Student: What is the target, and where does the binder sit on it?

Tutor: It is a TetR family transcriptional regulator from Actinomycetes, possibly just one domain. The site is almost entirely helical and mixes nonpolar side chains with polar and charged ones.

Student: Here is the target sequence: MQDRERDTARTRRVVLDAAAKVVGTHGSGASVDAIARAAGVSKGGLLHHFRSRDQLLLALAEDLAEQFAAAVYAAVDPRDHAPGRLVRGYVNATFDDLLDESRVPEQAVLAATLSNVPGVAEVLRRDKQRWKEAFDADKLHPQRVLLITRAADGAAIAGLYEGGSDPGELEHARRLLLALSRHDGPLLDL

And here is the starting design, a 63-residue minibinder: MSLRAQFKLAAAAALREIREILEELDDGGGEISEEEREEKLARIEELLETIINYPRFIRELDS

Modelled complex:
Amino acid sequence: MQDRERDTARTRRVVLDAAAKVVGTHGSGASVDAIARAAGVSKGGLLHHFRSRDQLLLALAEDLAEQFAAAVYAAVDPRDHAPGRLVRGYVNATFDDLLDESRVPEQAVLAATLSNVPGVAEVLRRDKQRWKEAFDADKLHPQRVLLITRAADGAAIAGLYEGGSDPGELEHARRLLLALSRHDGPLLDL
Amino acid sequence: MSLRAQFKLAAAAALREIREILEELDDGGGEISEEEREEKLARIEELLETIINYPRFIRELDS
Repeated sequence: MQDRERDTARTRRVVLDAAAKVVGTHGSGASVDAIARAAGVSKGGLLHHFRSRDQLLLALAEDLAEQFAAAVYAAVDPRDHAPGRLVRGYVNATFDDLLDESRVPEQAVLAATLSNVPGVAEVLRRDKQRWKEAFDADKLHPQRVLLITRAADGAAIAGLYEGGSDPGELEHARRLLLALSRHDGPLLDL
Repeated sequence: MSLRAQFKLAAAAALREIREILEELDDGGGEISEEEREEKLARIEELLETIINYPRFIRELDS
């Protein structure tokens, strides 16, 4: 029983990894057959885990949200106990993605494809709520959370369409956002 | 990158590509075959679907 559960989880992981790559490369042209080939599994094996292309893509959207959350928590310094420790992890995980020049274009194609999948809007709503709750518990002033997380998110857009990202500028922006996160009072007296 | 940020990125990328296609249609109008023109217009239609879906996600994120 445990061996079958481990094998099922491993197969699910392999299929989702292949789906991210194939969809990130081919967009809406990504077929279940192409994903199964990239994963090294049969189409029937894939369909045993994901009953349709839409179900696979919905699971992929959920997986992308979970993987980013895991990356954020992994980027939190375990010795950091000050307010904003999670926001700092969020900034670092985001900028790690930006420094990988292949990641941003693939994410854009992937998200464009997922935007047409039934149920993905609910995945987005749940993910938004997860971050709201996590940042509320992080104890950094909401004004700082808002500005820092929005600026981090926005850096991806600038890098993609302004001729690429200058790594020095990205590292400077990361340092600025981390510095803003180290004070737990408001930025402005509003 | 957060999933919300990825979806905003997709909408921005679609808008940029539409502008590039429109510039190509303006600059090379007389040299572009009818078949090439139809392909470019079909691509614009696909990109518009991505952009149209973005306001739906924004309403759901803010509700």

How should I read the trials?

Tutor: Every structure and every effect on binding is computed, not measured. Each trial alters the best design so far, called the template. Substituted residues always belong to the binder, and the partners they touch belong to the target.

Student: E60, in the binder's second helix, grazes target A121 and R125. If E60M were made, would binding suffer?

Tutor: No, it is predicted to hold steady, so the template stays. M60 rests against A121, apparently too small a gain to matter here.

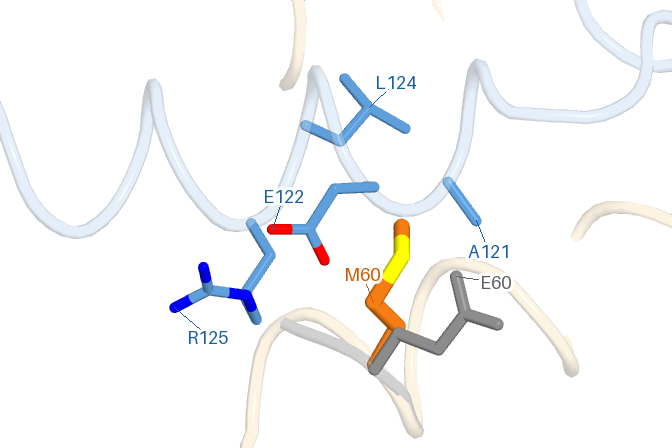
E60M beside target A121, E122, L124 and R125, with the old side chain gray, the new one orange and target residues blue. Throughout, dashed lines are the polar contacts of just the one model drawn; some don't hold up in repeat predictions, and the text doesn't count them.

Student: In the first helix, A12 skims I157 and Y161, while R16 lies against Y161. Does the binder bind better with A12V and R16I?

Tutor: No, predicted binding is about the same, and neither is kept. V12 packs against I157 and Y161, while I16 meets L160 instead of Y161. This may simply exchange comparable nonpolar contacts.

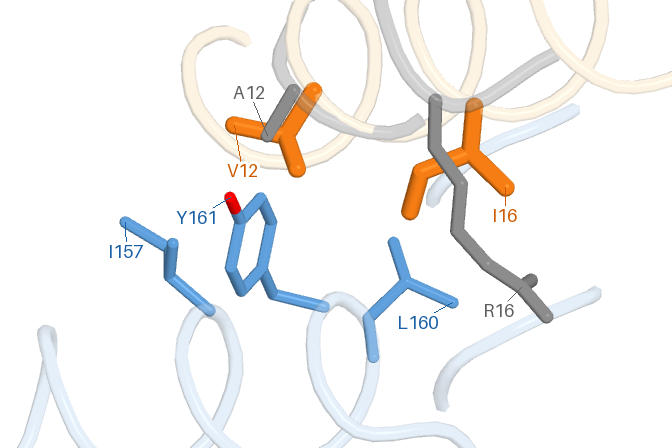
A12V and R16I with target I157, L160 and Y161.

Student: Consider S2T with R16I. S2, in the opening loop, touches F68 and hydrogen-bonds to Y90; R16 leans on Y161. Does the pair raise, lower or preserve binding?

Tutor: It preserves predicted binding, leaving the template unchanged. T2 contacts F68, Y90 and W131 but lacks the hydrogen bond, and I16 spans L160 and Y161. Extra packing may just offset the lost bond.

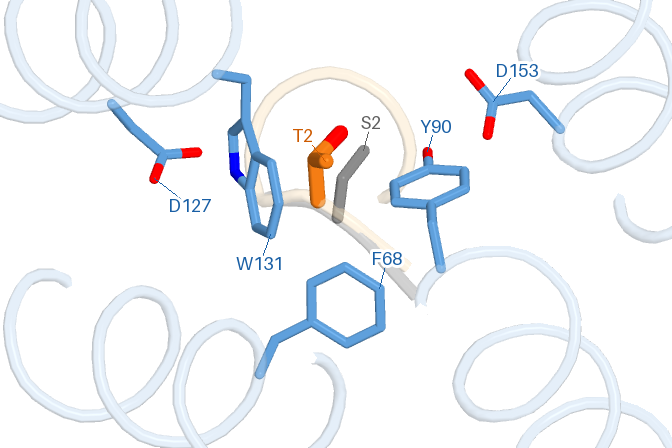
S2T among target F68, Y90 and W131.

Student: M1 touches Q107 and A156 and makes a backbone hydrogen bond to D97. S2 meets F68 and Y90, A10 sits against A111 and A112, and N53 hydrogen-bonds to N116. How do M1Y, S2L, A10Y and N53H affect the favourability of binding?

Tutor: It is predicted to go down, and the set is dropped. The binder cannot be placed reliably, so contacts offer no explanation. Tyrosine might crowd alanine's small space at position 10, but no substitution is isolated.

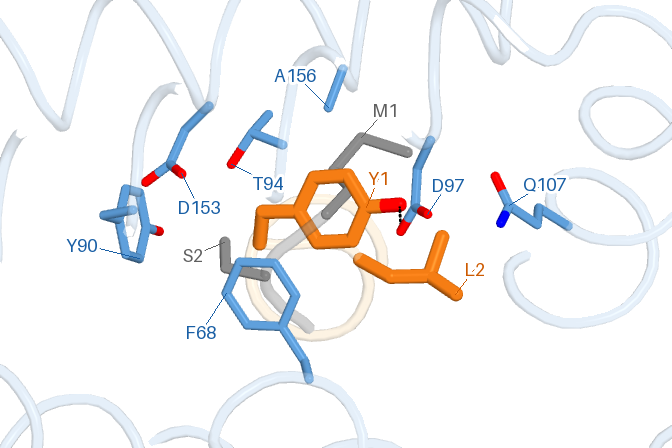
M1Y and S2L near target F68, Y90, D97, Q107 and A156.

Student: S2T and R16I return, joined by Q6L and T50V. Q6 in the first helix touches Q107, and T50 in the second touches A112. Suppose I say these impair recognition. True?

Tutor: Not true; recognition is predicted to improve, and this becomes the template. T2 adds W131 and I16 adds L160, while L6 and V50 keep the old partners. Since S2T with R16I was neutral, the gain probably involves more hydrophobic packing at position 6, 50 or both, perhaps helped by that pair.

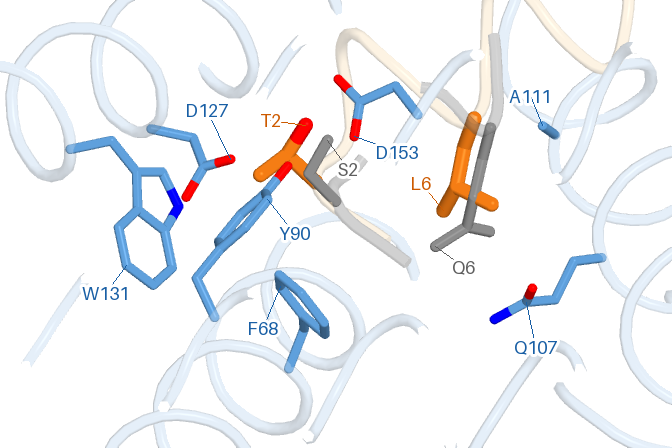
S2T and Q6L with target F68, Y90, Q107 and W131.

Student: On the second helix, E49 brushes N116, and F57 covers S115, V120, A121 and L124. Would binding suffer with E49R and F57L?

Tutor: No, it is expected to hold steady, and neither is adopted. R49 remains marginal, and L57 keeps all those partners except L124. A smaller hydrophobic side chain seems adequate there.

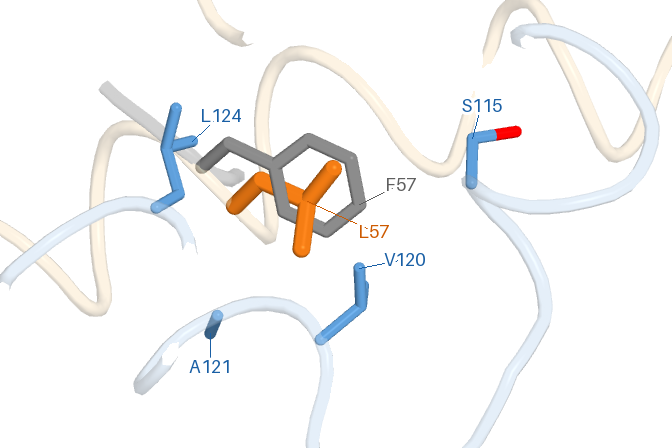
F57L against target S115, V120, A121 and L124.

Student: F7, in the first helix, nestles among A111, L114, S115, V120 and L124. A12 touches Y161, A13 grazes A108 and L160, and F57 covers its patch around V120. Is binding better with F7Y, A12P, A13E and F57Y?

Tutor: No, it is predicted to be far worse, so the template stands. No dependable bound structure emerges. Proline could disrupt the helix, or a hydroxyl could be unwelcome in F7's largely nonpolar pocket, but these are guesses.

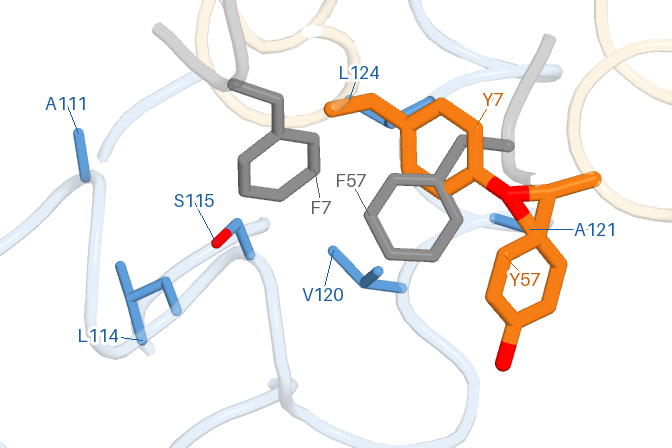
F7Y and F57Y with target A111, L114, S115, V120, A121 and L124.

Student: Consider A12V alone, where alanine touches Y161. Does it raise, lower or preserve binding?

Tutor: It preserves binding in the prediction and is not kept. V12 reaches L160 as well, but binder N53 loses its hydrogen bonding to S115, and binder L9 loses Q107. The changes may cancel.

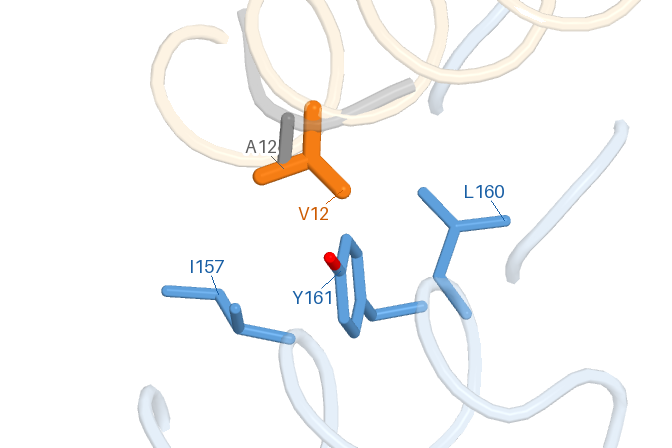
A12V beside target I157, L160 and Y161.

Student: V50 sits against A112. How does V50L affect the thermodynamic favourability of binding?

Tutor: Computed favourability goes down, so valine stays. The binder's placement is too uncertain to read contacts from. Threonine and valine both fit here and share a compact, branched shape, which suggests that leucine reaches too far.

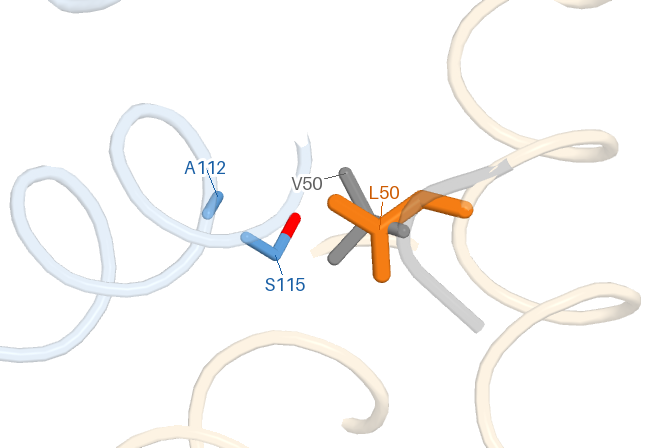
V50L near target A112 and S115.

Student: L9, in the first helix, contacts V104, Q107, A108, A156, I157 and L160, and E46, in the second, hydrogen-bonds to S28. F7 and F57 share the surface around V120. My statement is that F7V, L9M, E46K and F57Y impair recognition. True?

Tutor: True, predicted recognition is severely impaired, and all are discarded. With no trustworthy placement, the cause is unclear. Valine may underfill F7's pocket, though disturbing L9's packing or reversing E46's charge could also contribute.

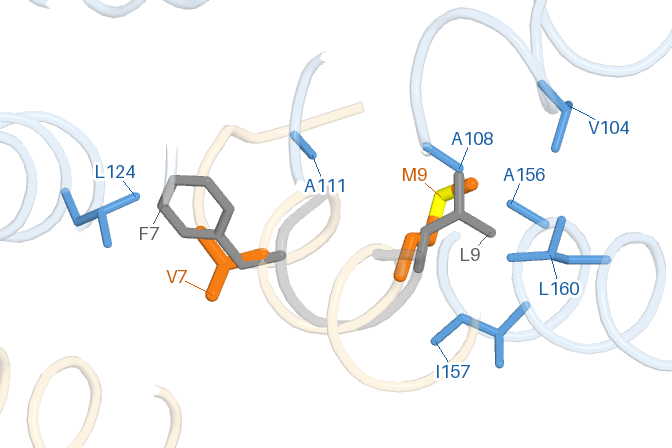
L9M and F7V with target V104, A108, A111, L124, I157 and L160.

Student: If F57Y were made alone, over S115, V120, A121 and L124, would binding suffer?

Tutor: No, modelled binding holds steady, and the template keeps F57. Y57 retains those partners and hydrogen-bonds to the backbone of S115, perhaps only repaying the cost of taking its hydroxyl out of water. The earlier losses involving F57Y therefore probably depend on the accompanying substitutions.

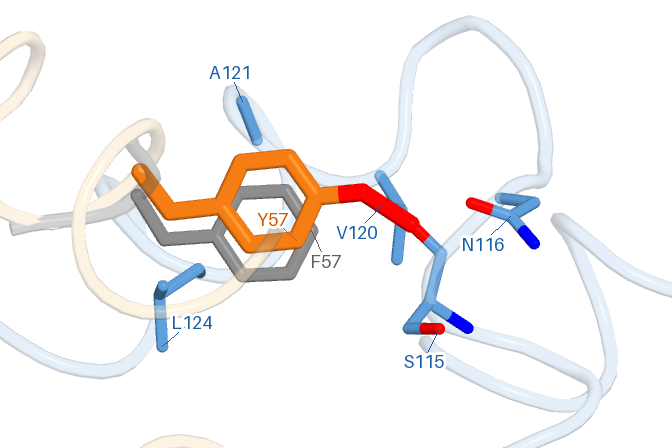
F57Y with target S115, N116, V120, A121 and L124.

Student: Early in the first helix, L3 touches A65, V123 and L124, R4 lies near the similarly charged R150, and L6 meets Q107. F57 has its usual partners. Is binding better with L3W, R4E, L6H and F57H?

Tutor: No, it is predicted to be worse, and none is retained. W3 spreads onto target A61, L64, A111 and L114, E4 makes little contact, and H6 adds A111. H57 bonds to the S115 backbone but packs only against V120. Binder F7 loses A111 and L114, and binder T2 loses F68, so the bulky tryptophan may gain contacts at its neighbours' expense.

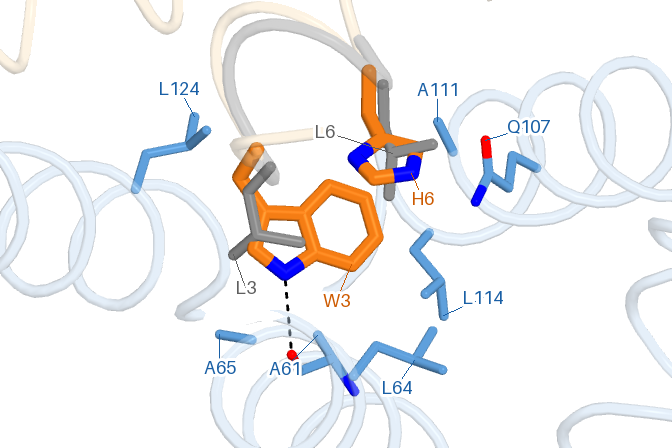
L3W and L6H among target A61, L64, A65, Q107, A111 and L114.

Student: Consider L3S with R56H. L3 rests on A65, V123 and L124, while R56 in the second helix hardly reaches S115. Is binding raised, lowered or preserved?

Tutor: It is sharply lowered in the prediction, and the pair is rejected. No bound arrangement is reliable. Losing leucine's hydrophobic packing seems the likelier cause, although R56H is not tested separately.

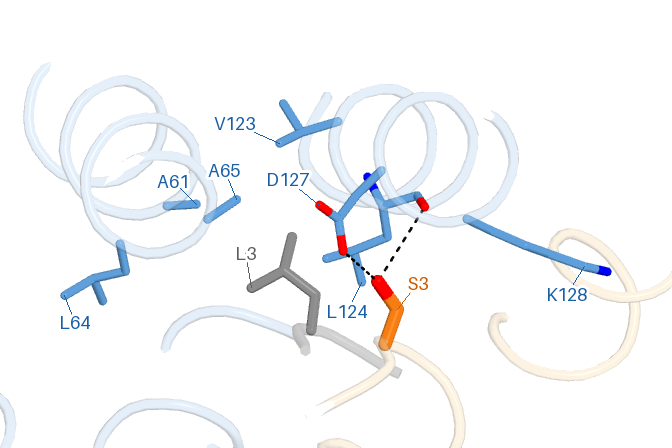
L3S near target A65, V123, L124 and D127.

Student: In the second helix, P55 has no lasting target contact, and D62 now only brushes K128. How do P55K and D62A affect the favourability of binding?

Tutor: It is predicted to rise greatly, giving a new template. Neither new residue steadily touches the target, but binder L61 regains a backbone hydrogen bond to K128, and binder K8 is no longer near R150's like charge. Direct contacts explain little. Replacing proline may stabilise the helix, and alanine also favours helices, so the credit cannot be divided.

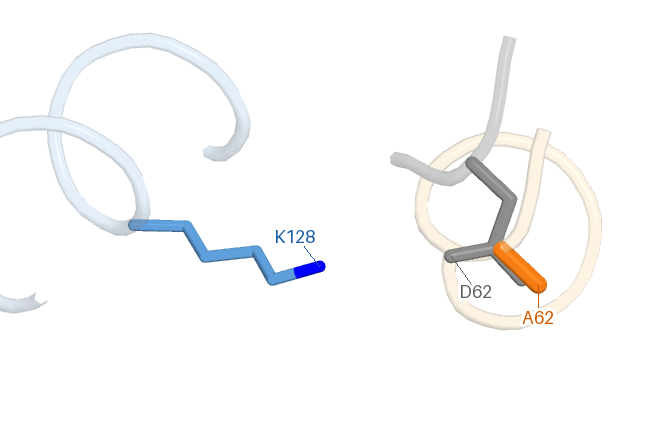
D62A beside target K128.

Student: On this template, E60 just grazes A121. Is it true that E60M would impair recognition?

Tutor: Not true; computed recognition improves, and M60 joins the template. It lies against both A121 and R125, plausibly using the nonpolar stem of that arginine. The same substitution was neutral earlier, so the altered helix may present it better.

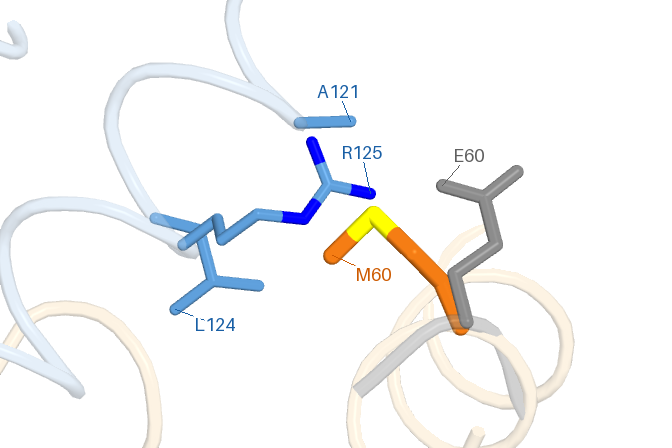
E60M with target A121, L124 and R125.

Student: S63, at the binder's tail, has no persistent partner. Would binding suffer with S63N?

Tutor: No, it is expected to stay level, and serine remains. N63 finds no steady partner either, which probably explains the indifference.

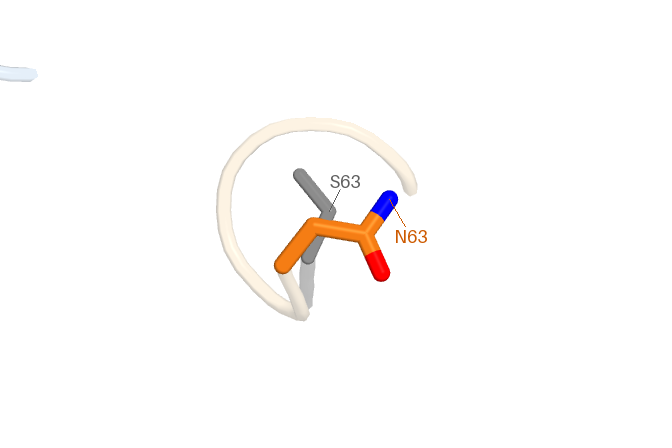
S63N, with no target residue close enough to be drawn.

Student: F7 fills its pocket between A111, L114, S115, V120 and L124, and V50 touches A112. Does the binder do better with F7I and V50L?

Tutor: No, predicted binding is far worse, so both are dropped. L50 still meets A112, but I7 retains only A111 and S115, and binder L3 loses A65 and V123. Removing the ring probably leaves the pocket underfilled, though V50L was already unfavourable alone on an earlier template.

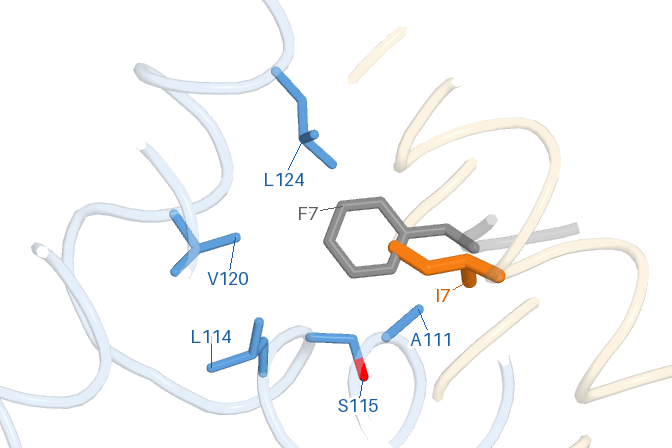
F7I among target A111, L114, S115, V120 and L124.

Student: Consider R4M, where the arginine lies near positively charged R150. Does it raise, lower or preserve binding?

Tutor: It preserves modelled binding and is not adopted. M4 touches L124 and removes the pairing of like charges, suggesting that this repulsion costs little.

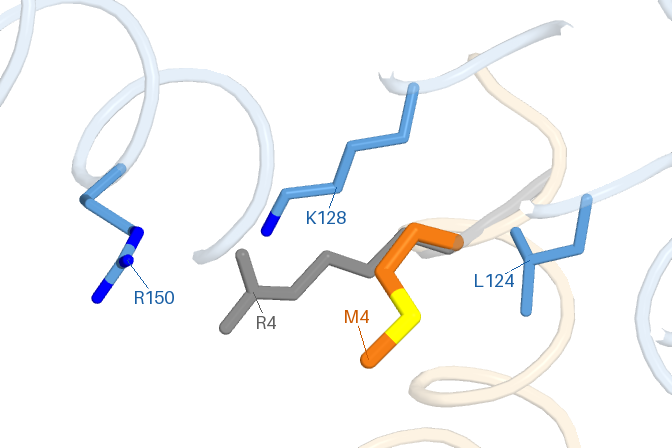
R4M with target L124, K128 and R150.

Student: Which design comes out best overall?

Tutor: The one carrying S2T, Q6L, R16I, T50V, P55K, E60M and D62A. It is predicted to bind far better than the start, with a confidently modelled interface. Its sequence is: MTLRALFKLAAAAALIEIREILEELDDGGGEISEEEREEKLARIEELLEVIINYKRFIRMLAS

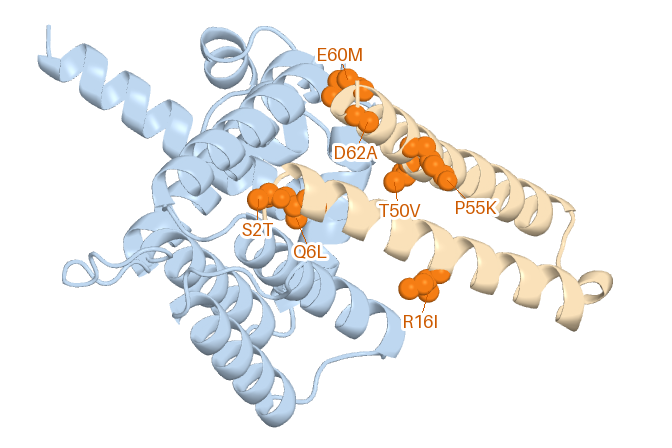
The whole final complex, with the target pale blue, the binder pale orange and side chains that differ from the start as orange spheres.

Student: So what does this target want from a binder?

Tutor: The predictions favour a closely fitted hydrophobic face on the first helix: leucine at 3 against target A65, V123 and L124, phenylalanine at 7 reaching L114 and V120, and leucine at 9 between V104, A108, I157 and L160. Around these, binder T2 meets an aromatic cluster, L6 meets Q107, small A10 faces A111 and A112, and I16 covers L160 and Y161.

On the second helix, they favour compact valine at 50, a hydrophobic or aromatic residue at 57, and methionine at 60 once K55 and A62 are present. Binder E46, N53 and the L61 backbone supply hydrogen bonds.

They disfavour leucine at 50. They also argue against serine or tryptophan at 3, replacing F7, bulk at 10 and proline within the helices, though those lessons come from combined substitutions and are less certain.